Fitting an antibody to an arginine-rich toxin surface

Arginine poses a double problem for a binder. Its charged tip seeks carboxylates or carbonyl oxygens, while its long stem can rest against nonpolar groups. This site, on a RelE/ParE family toxin from Rhodospirillales, mixed several arginines with aromatic and aliphatic side chains.

Target sequence: MAAVVIRPRAESDLRSIWRFIAADNPVAATAVYQTLRRRIDSLGDIPRLGPRRDDVKPGYRCLVEGAYLILYRLAPDGEGPVEVVEIVRVIDGRRHLSRLV

Starting antibody Fv: VH: QVQLVQSGAEVKKPGSSVKVSCKASGGTFGDDDVGWVRQAPGQGLEWVGSVDNLFLTTNYARKFQGRVTITADKSSNIAYMELTSLRFEDTAVYYCARYEFHDSSDFFGDGQYIMDVWGQGTTVTVSS VL: QSALTQPPSASGSPGQSVTISCTGTYNDVGGSNYFSWYQQHAGKVPKLMIFEDSKRPSGVPDRFSGSKSGNTASLTVSGLQAEDEADYYCSSNLGIIDPIVFGGGTKLTVL

In silico complex, binder last:
Amino acid sequence: MAAVVIRPRAESDLRSIWRFIAADNPVAATAVYQTLRRRIDSLGDIPRLGPRRDDVKPGYRCLVEGAYLILYRLAPDGEGPVEVVEIVRVIDGRRHLSRLV
Amino acid sequence: QVQLVQSGAEVKKPGSSVKVSCKASGGTFGDDDVGWVRQAPGQGLEWVGSVDNLFLTTNYARKFQGRVTITADKSSNIAYMELTSLRFEDTAVYYCARYEFHDSSDFFGDGQYIMDVWGQGTTVTVSS
Amino acid sequence: QSALTQPPSASGSPGQSVTISCTGTYNDVGGSNYFSWYQQHAGKVPKLMIFEDSKRPSGVPDRFSGSKSGNTASLTVSGLQAEDEADYYCSSNLGIIDPIVFGGGTKLTVL
Repeated sequence: MAAVVIRPRAESDLRSIWRFIAADNPVAATAVYQTLRRRIDSLGDIPRLGPRRDDVKPGYRCLVEGAYLILYRLAPDGEGPVEVVEIVRVIDGRRHLSRLV
Repeated sequence: QVQLVQSGAEVKKPGSSVKVSCKASGGTFGDDDVGWVRQAPGQGLEWVGSVDNLFLTTNYARKFQGRVTITADKSSNIAYMELTSLRFEDTAVYYCARYEFHDSSDFFGDGQYIMDVWGQGTTVTVSS
Repeated sequence: QSALTQPPSASGSPGQSVTISCTGTYNDVGGSNYFSWYQQHAGKVPKLMIFEDSKRPSGVPDRFSGSKSGNTASLTVSGLQAEDEADYYCSSNLGIIDPIVFGGGTKLTVL
């Protein structure tokens, strides 16, 4: 089981997502946040669940959850055992499609 | 302009507990984290832990795991740090600080927590 | 493993430049950790001087500058003045265990 580490920028992304939704609906904002956190945590069990996206940036993987994209990388990167899953960004996929898709 | 005001100095016996308060005045903590840093006499700064002011998730330095509890009450703008099983080496000035996260402009760049607002410090003396 | 190593002391004469180093013992793969620097005069609370390796908060003189190369951050104080005599602490979020780590501090003496 790999350790899941959320980089400060990804934590900021999660807080921004919460704040944006919570302006109108705090309950829905918390539900979305919790769903994203559970999805992120599952990468500890299945680190390679998100496909590689070396076309976006070498060594990155992308996992879809609803309207959001979870950008992450593995350490060590390669085919061996994974020690760490590092969450780099959590972004709105609709806003950033031209950069990633 | 926000200021952090901490509770007064405390003298405690070994084995007892201390709870230090940190109140935001002239503003609020907002959604920034609240952290605690201590400094023993003649020594450097040592991070104790923090609380996420949005979700109240805590993070404690490994040295203090099991002895420290950090809480926040967003409605009153007060954060607390409680340290139990006090020892002589816990004698220190305890600071609270508001953490502000500063995003990088680069899409793949990280950011950094900075401590831009510090409380005045609370002296905790542990003696027999 | 993350720890920040600073020299315990540094000194310079008025008008000279002094550089204080801060070296981490671990860095994550492919990531860049940002360093910050805090100044603490005797009996005072710490003050943020540099963040994101080289940026100055409003009100900090431009004679304070920061840089980073690899795992080593540097704080340079040029045009040294008597008021610069203080303790200086680097800080970073090195490693995956602690979000904030302080160096041991450097006492800067103005001769």

All structures and outcomes here were computed from predicted interfaces, and none was measured. Antibody residues are marked HC (heavy chain) or LC (light chain) and numbered sequentially along each chain; unmarked residues belong to the target. Each mutant was built from, and compared with, the running best.

When HC F108W in CDR-H3 and LC V29D in CDR-L1 were introduced, binding was predicted to improve. The larger indole kept the phenylalanine's contacts with V56, K57 and Y60 and also reached L71 and V88. The valine had only grazed E86, whereas the aspartate formed a salt bridge with R7 and hydrogen bonds with K57 and Y60. Either the added burial or the charge pairing may have helped. This mutant became the running best.

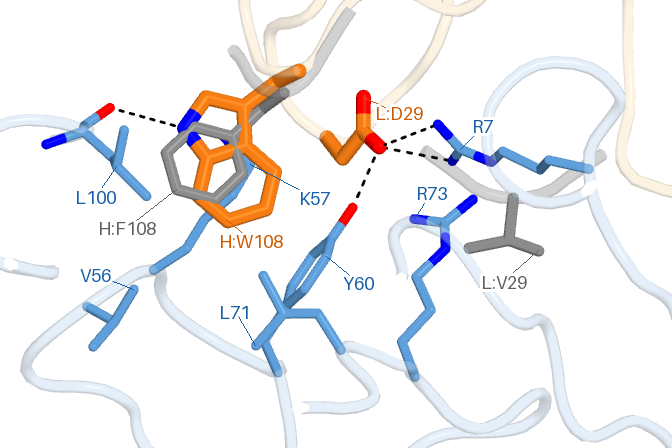
HC F108W and LC V29D near R7, V56, K57, Y60 and L71, with old side chains gray, new ones orange and target residues blue. Dashes in these pictures mark polar contacts in a single prediction; a bond that most other predictions lack is treated as absent in the text.

The model suggested that HC T57P in CDR-H2, with LC I97M in CDR-L3, hindered recognition. The threonine had brushed E11, Y33 and R37, but proline made no lasting contact; methionine, like isoleucine, scarcely met V5. Elsewhere, HC F55 left W18 and LC D29 lost its salt bridge. Proline's rigid backbone may have displaced the loop.

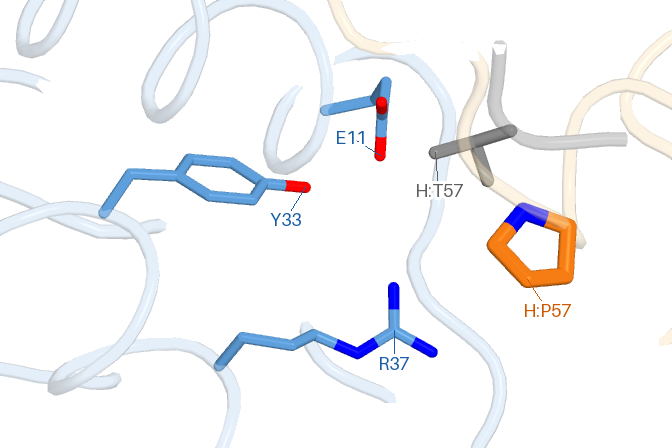
HC T57P beside E11, Y33 and R37.

Together, the CDR-H3 changes HC F101Y, W108P, D110S and Y113I badly hurt predicted binding. HC F101, D110 and Y113 had all rested against P8, and HC W108 had covered the patch around Y60. The mutant could not be placed reliably on the target, so its contacts were unknown. Losing the indole and an acid beside R7 were plausible causes.

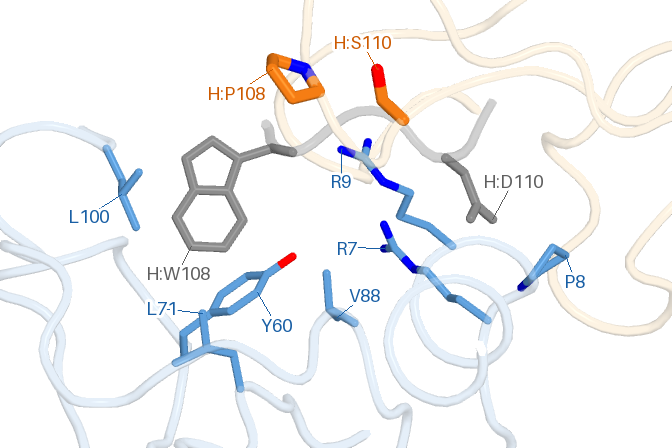
HC W108P and D110S overlaid on the earlier pose, near R7, P8, R9 and Y60.

The mutant carrying HC D103Y and D106E in CDR-H3 was classed as strongly affinity-reducing in the prediction. HC D103 had formed a salt bridge with R9 and a hydrogen bond with S12, while HC D106 had a backbone hydrogen bond with R9. No dependable complex emerged. Larger side chains may have distorted the loop around this arginine.

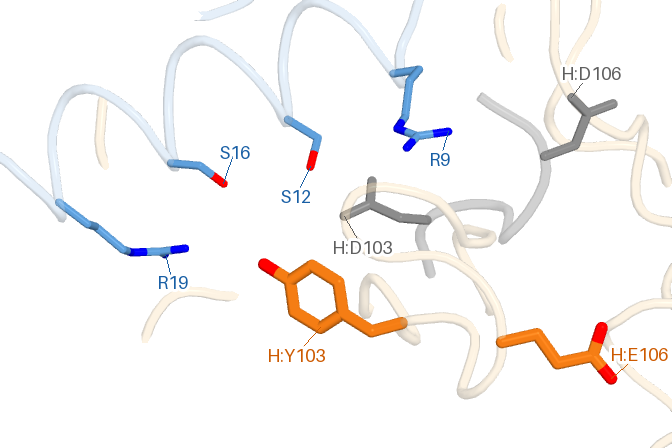
HC D103Y and D106E overlaid on the earlier pose, near R9 and S12.

With HC L54Y and F55I in CDR-H2 and HC F101S and G109K in CDR-H3, binding was expected to weaken sharply. Tyrosine kept the leucine's contacts with R15 and W18 and added a hydrogen bond to R19. Isoleucine, however, held only Y33, giving up R15 and W18. Serine lost the ring's packing against P8, R9 and S12. Lysine brought a positive charge near R9 and lost the glycine's backbone hydrogen bond. These losses apparently outweighed the gains.

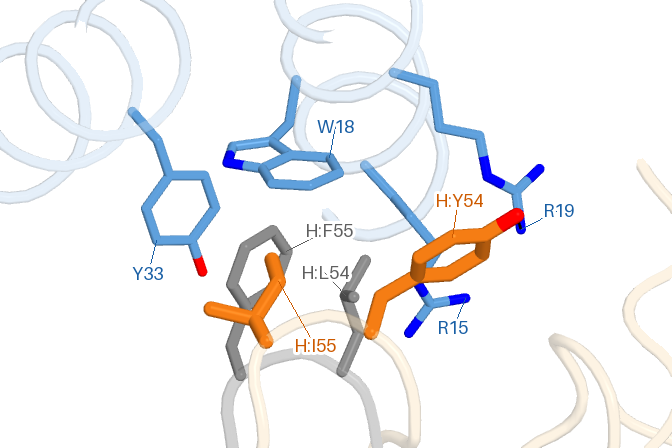
HC L54Y and F55I beside R15, W18, R19 and Y33.

Modelling indicated that HC F55Q with HC Y113V impaired recognition. Valine still touched P8, as tyrosine had, but glutamine kept none of the phenylalanine's contacts with R15, W18 and Y33. HC D103 also lost its hydrogen bond to S12. A flexible amide was probably a poor substitute for a flat ring among aromatic neighbours.

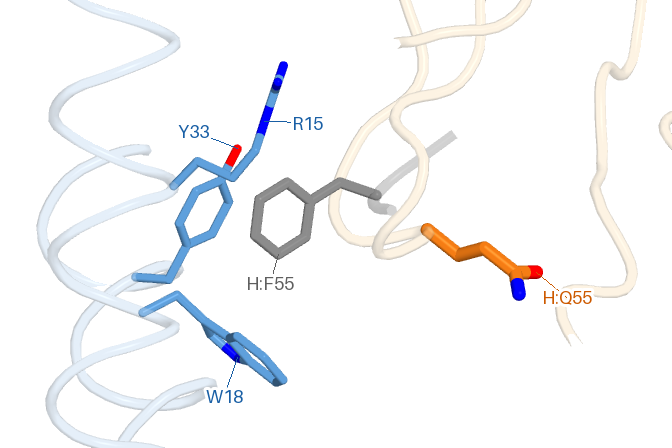
HC F55Q beside R15, W18 and Y33.

The HC L54M and D103Q pair was about neutral for predicted binding, leaving the running best unchanged. Methionine retained R15 and W18 and extended to R19. Glutamine still lay against R9 and hydrogen-bonded to S12, but could not form a salt bridge; LC D29 lost its polar contacts too. Either gains offset losses or the R9 salt bridge contributed little.

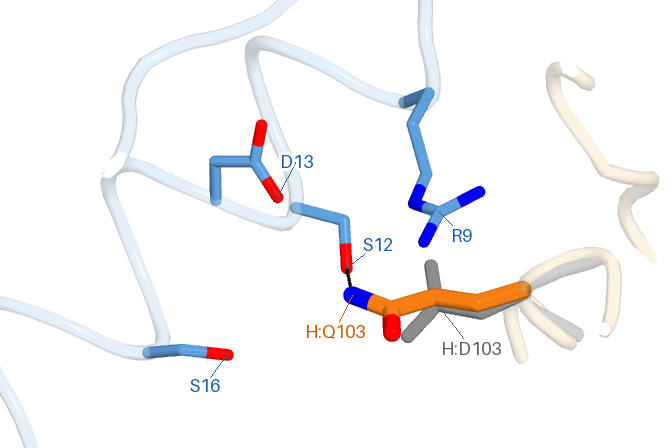
HC D103Q near R9, S12 and D13.

For HC F55Y, F107D, W108M and Y113L, the computed classification was strongly affinity-reducing. In CDR-H3, HC F107 had nestled against L71, R89, I91 and L100. Aspartate put a charge at this largely nonpolar spot, while the rings facing Y60 and P8 disappeared and the one facing W18 gained a hydroxyl. Without a trustworthy structure, the effects could not be separated.

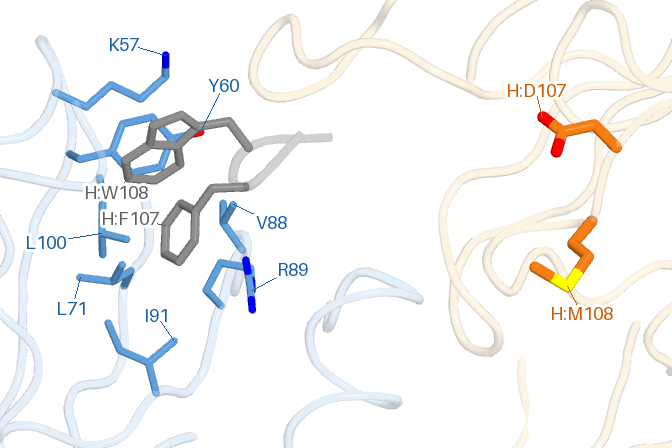
HC W108M and F107D overlaid on the earlier pose, near Y60, L71, R89 and I91.

Once HC D103E and D110E were introduced, binding was predicted to strengthen. Each acid grew by a methylene group. HC E103 packed against S12 as well as R9 and kept the S12 hydrogen bond, although it lost the salt bridge and approached the like-charged D13. HC E110 retained R7 and P8 and added packing and a backbone hydrogen bond with R9. Closer packing may have compensated for the poorer charge pairing and for LC D29 losing its hydrogen bonds. Both mutations entered the running best.

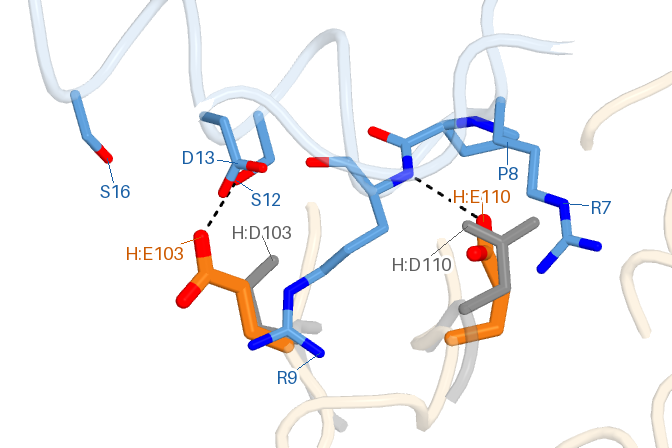
HC D110E and D103E among R7, P8, R9, S12 and D13.

According to the model, HC F107H with HC Y113V greatly hindered recognition, and no binding mode could be assigned with confidence. Histidine offered a smaller, more polar ring to L71, I91 and L100. Since the valine had earlier preserved its P8 contact in a modelled complex, suspicion fell mainly on the histidine, though it was not tested alone.

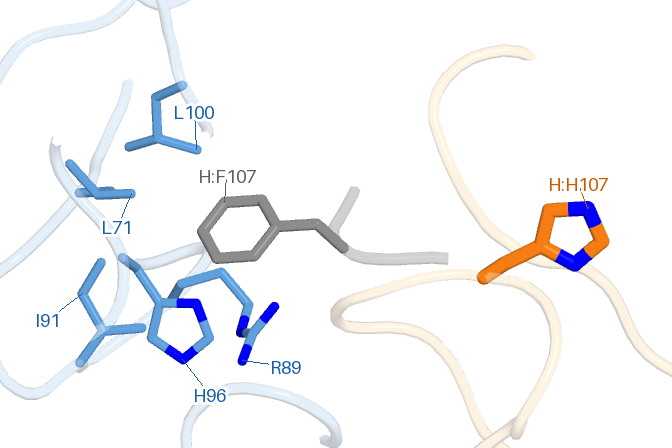
HC F107H overlaid on the earlier pose, near L71, R89, I91 and L100.

Combining HC S104Y in CDR-H3 with LC N93E in CDR-L3 was very damaging to predicted binding. The serine had made a backbone hydrogen bond with R9, and the asparagine had only skimmed P8. The mutant's placement was uncertain, and the earlier contacts did not explain so large a loss.

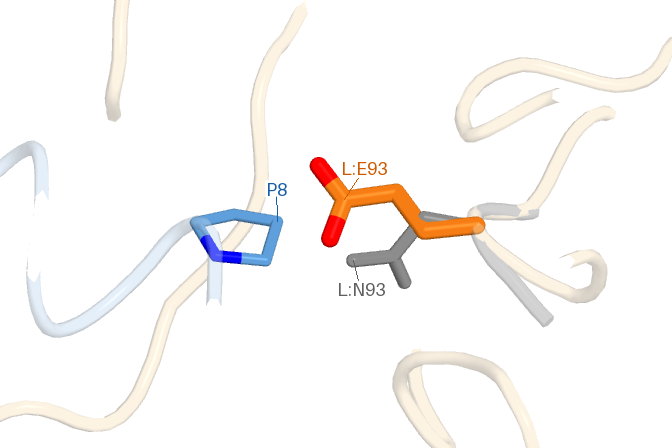
LC N93E overlaid on the earlier pose, beside P8.

HC D31Y in CDR-H1 with HC F107Q was classified as greatly reducing predicted affinity. The first mutation removed the acid paired with R19, and the second offered an amide to the hydrocarbon of L71, I91 and L100. Either could have accounted for the absence of a reliable complex.

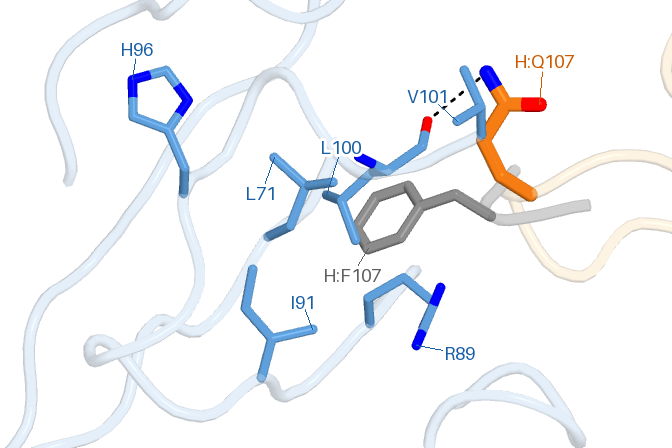
HC F107Q near L71, R89, I91 and L100.

If HC F55N and F107G were introduced, the prediction ran, binding would weaken greatly. Asparagine replaced the ring against W18 and Y33, and glycine left no side chain for the patch around I91. The antibody had no convincing position, consistent with losing nonpolar anchors in separate loops.

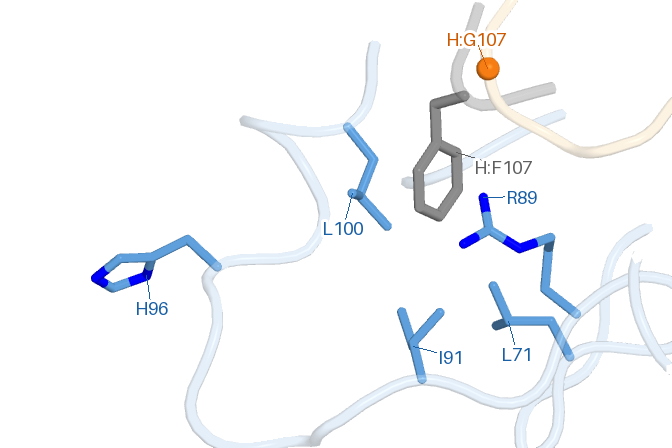
HC F107G near L71, R89, I91 and L100.

The calculations suggested that HC S104Y with HC F107Q severely hindered recognition, again without a credible complex. This mutant added bulk to the stretch holding R9 and removed the ring against I91. Each mutation had appeared in an earlier unfavorable pair, so their individual costs remained unresolved.

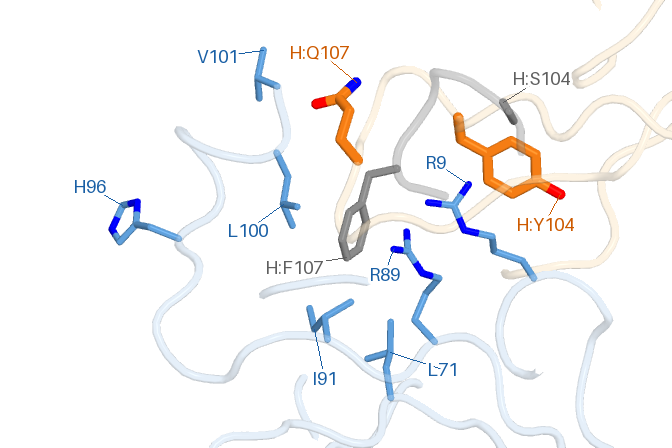
HC F107Q and S104Y near R9, L71, R89 and I91.

The HC L54I, F55I, G109M and Y113E changes greatly hurt modelled binding. Side chains branching near the backbone replaced those lying against R15 and W18, methionine replaced the glycine bonded to R9, and an acid replaced the ring on P8. The resulting structure was too uncertain to read, but both packing and loop shape could have suffered.

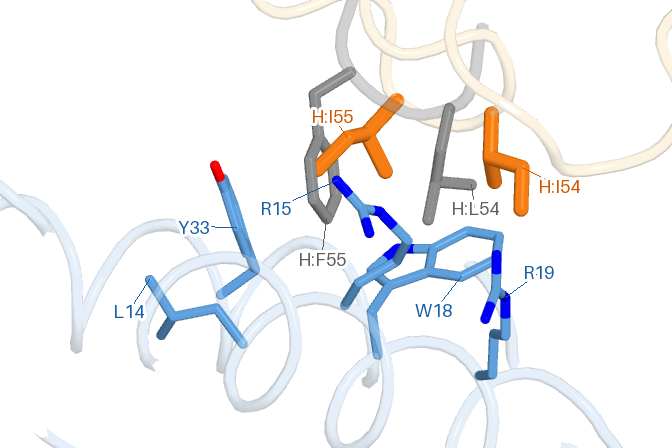
HC F55I and L54I near R15, W18 and Y33.

The mutant with HC D52N in CDR-H2, HC E110D, LC G31Y in CDR-L1 and LC I97Y was classed as affinity-enhancing in the prediction. Asparagine exchanged the aspartate's salt bridge with R15 for a hydrogen bond to E11, a neighbour better suited to an amide than an acid. The restored HC D110 still packed against R7, P8 and R9. Neither light-chain position had made steady contact before; now LC Y31 lay against R7, while LC Y97 just reached V5 and V84. HC F55 also gained L14, and HC W108 a backbone hydrogen bond with R7. No single mutation could be credited, and all were carried forward.

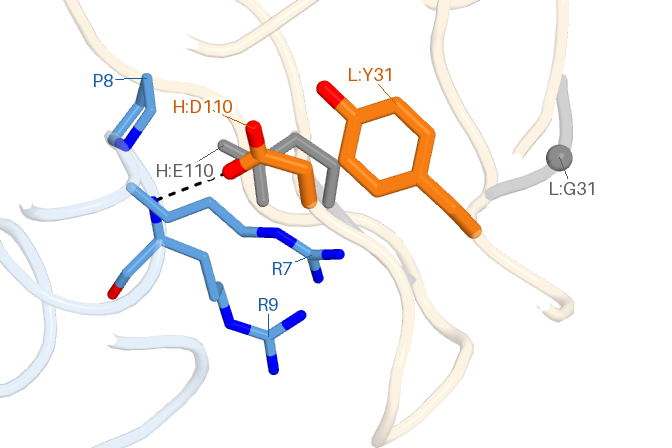
HC E110D and LC G31Y beside R7, P8 and R9.

This was the best design overall, with a confidently modelled interface and far better predicted binding than the start. It carried HC D52N, D103E and F108W and LC V29D, G31Y and I97Y. In its complex, HC E103 formed a salt bridge with R9 and LC D28 formed one with R73, while LC D29 no longer made a notable contact.

Final antibody Fv: VH: QVQLVQSGAEVKKPGSSVKVSCKASGGTFGDDDVGWVRQAPGQGLEWVGSVNNLFLTTNYARKFQGRVTITADKSSNIAYMELTSLRFEDTAVYYCARYEFHESSDFWGDGQYIMDVWGQGTTVTVSS VL: QSALTQPPSASGSPGQSVTISCTGTYNDDGYSNYFSWYQQHAGKVPKLMIFEDSKRPSGVPDRFSGSKSGNTASLTVSGLQAEDEADYYCSSNLGIYDPIVFGGGTKLTVL

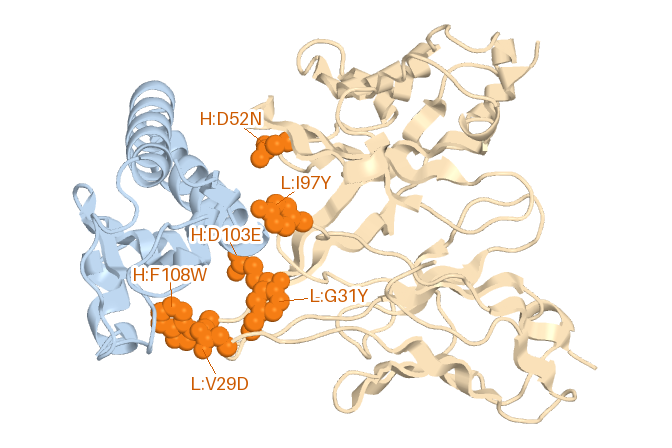
The final complex, with the target pale blue, the antibody pale orange and side chains differing from the start as orange spheres.

Taken together, the predictions favored aromatic anchors surrounded by polar partners for the arginines. The anchors were phenylalanine at HC 107 against L71, I91 and L100, tryptophan at HC 108 against V56, K57 and Y60, and phenylalanine at HC 55 against W18 and Y33. HC F101 and Y113 covered P8, and leucine or methionine at HC 54 lay against R15 and W18. Acids at HC 31 and 33 paired with R19 and R15. CDR-H3 held R9 largely through backbone hydrogen bonds, with glutamate at HC 103, small residues at HC 104 and 109, and either acid at HC 110. The best design also offered an amide at HC 52 to E11 and a tyrosine at LC 31 to R7.

The predictions argued against smaller or more polar replacements for the anchors, prolines in the contact loops, and bulky or positive side chains crowding R9. Because the mutations always came in groups, these preferences remained inferences, best supported at HC 55 and HC 107, where every mutant with a replacement fared worse.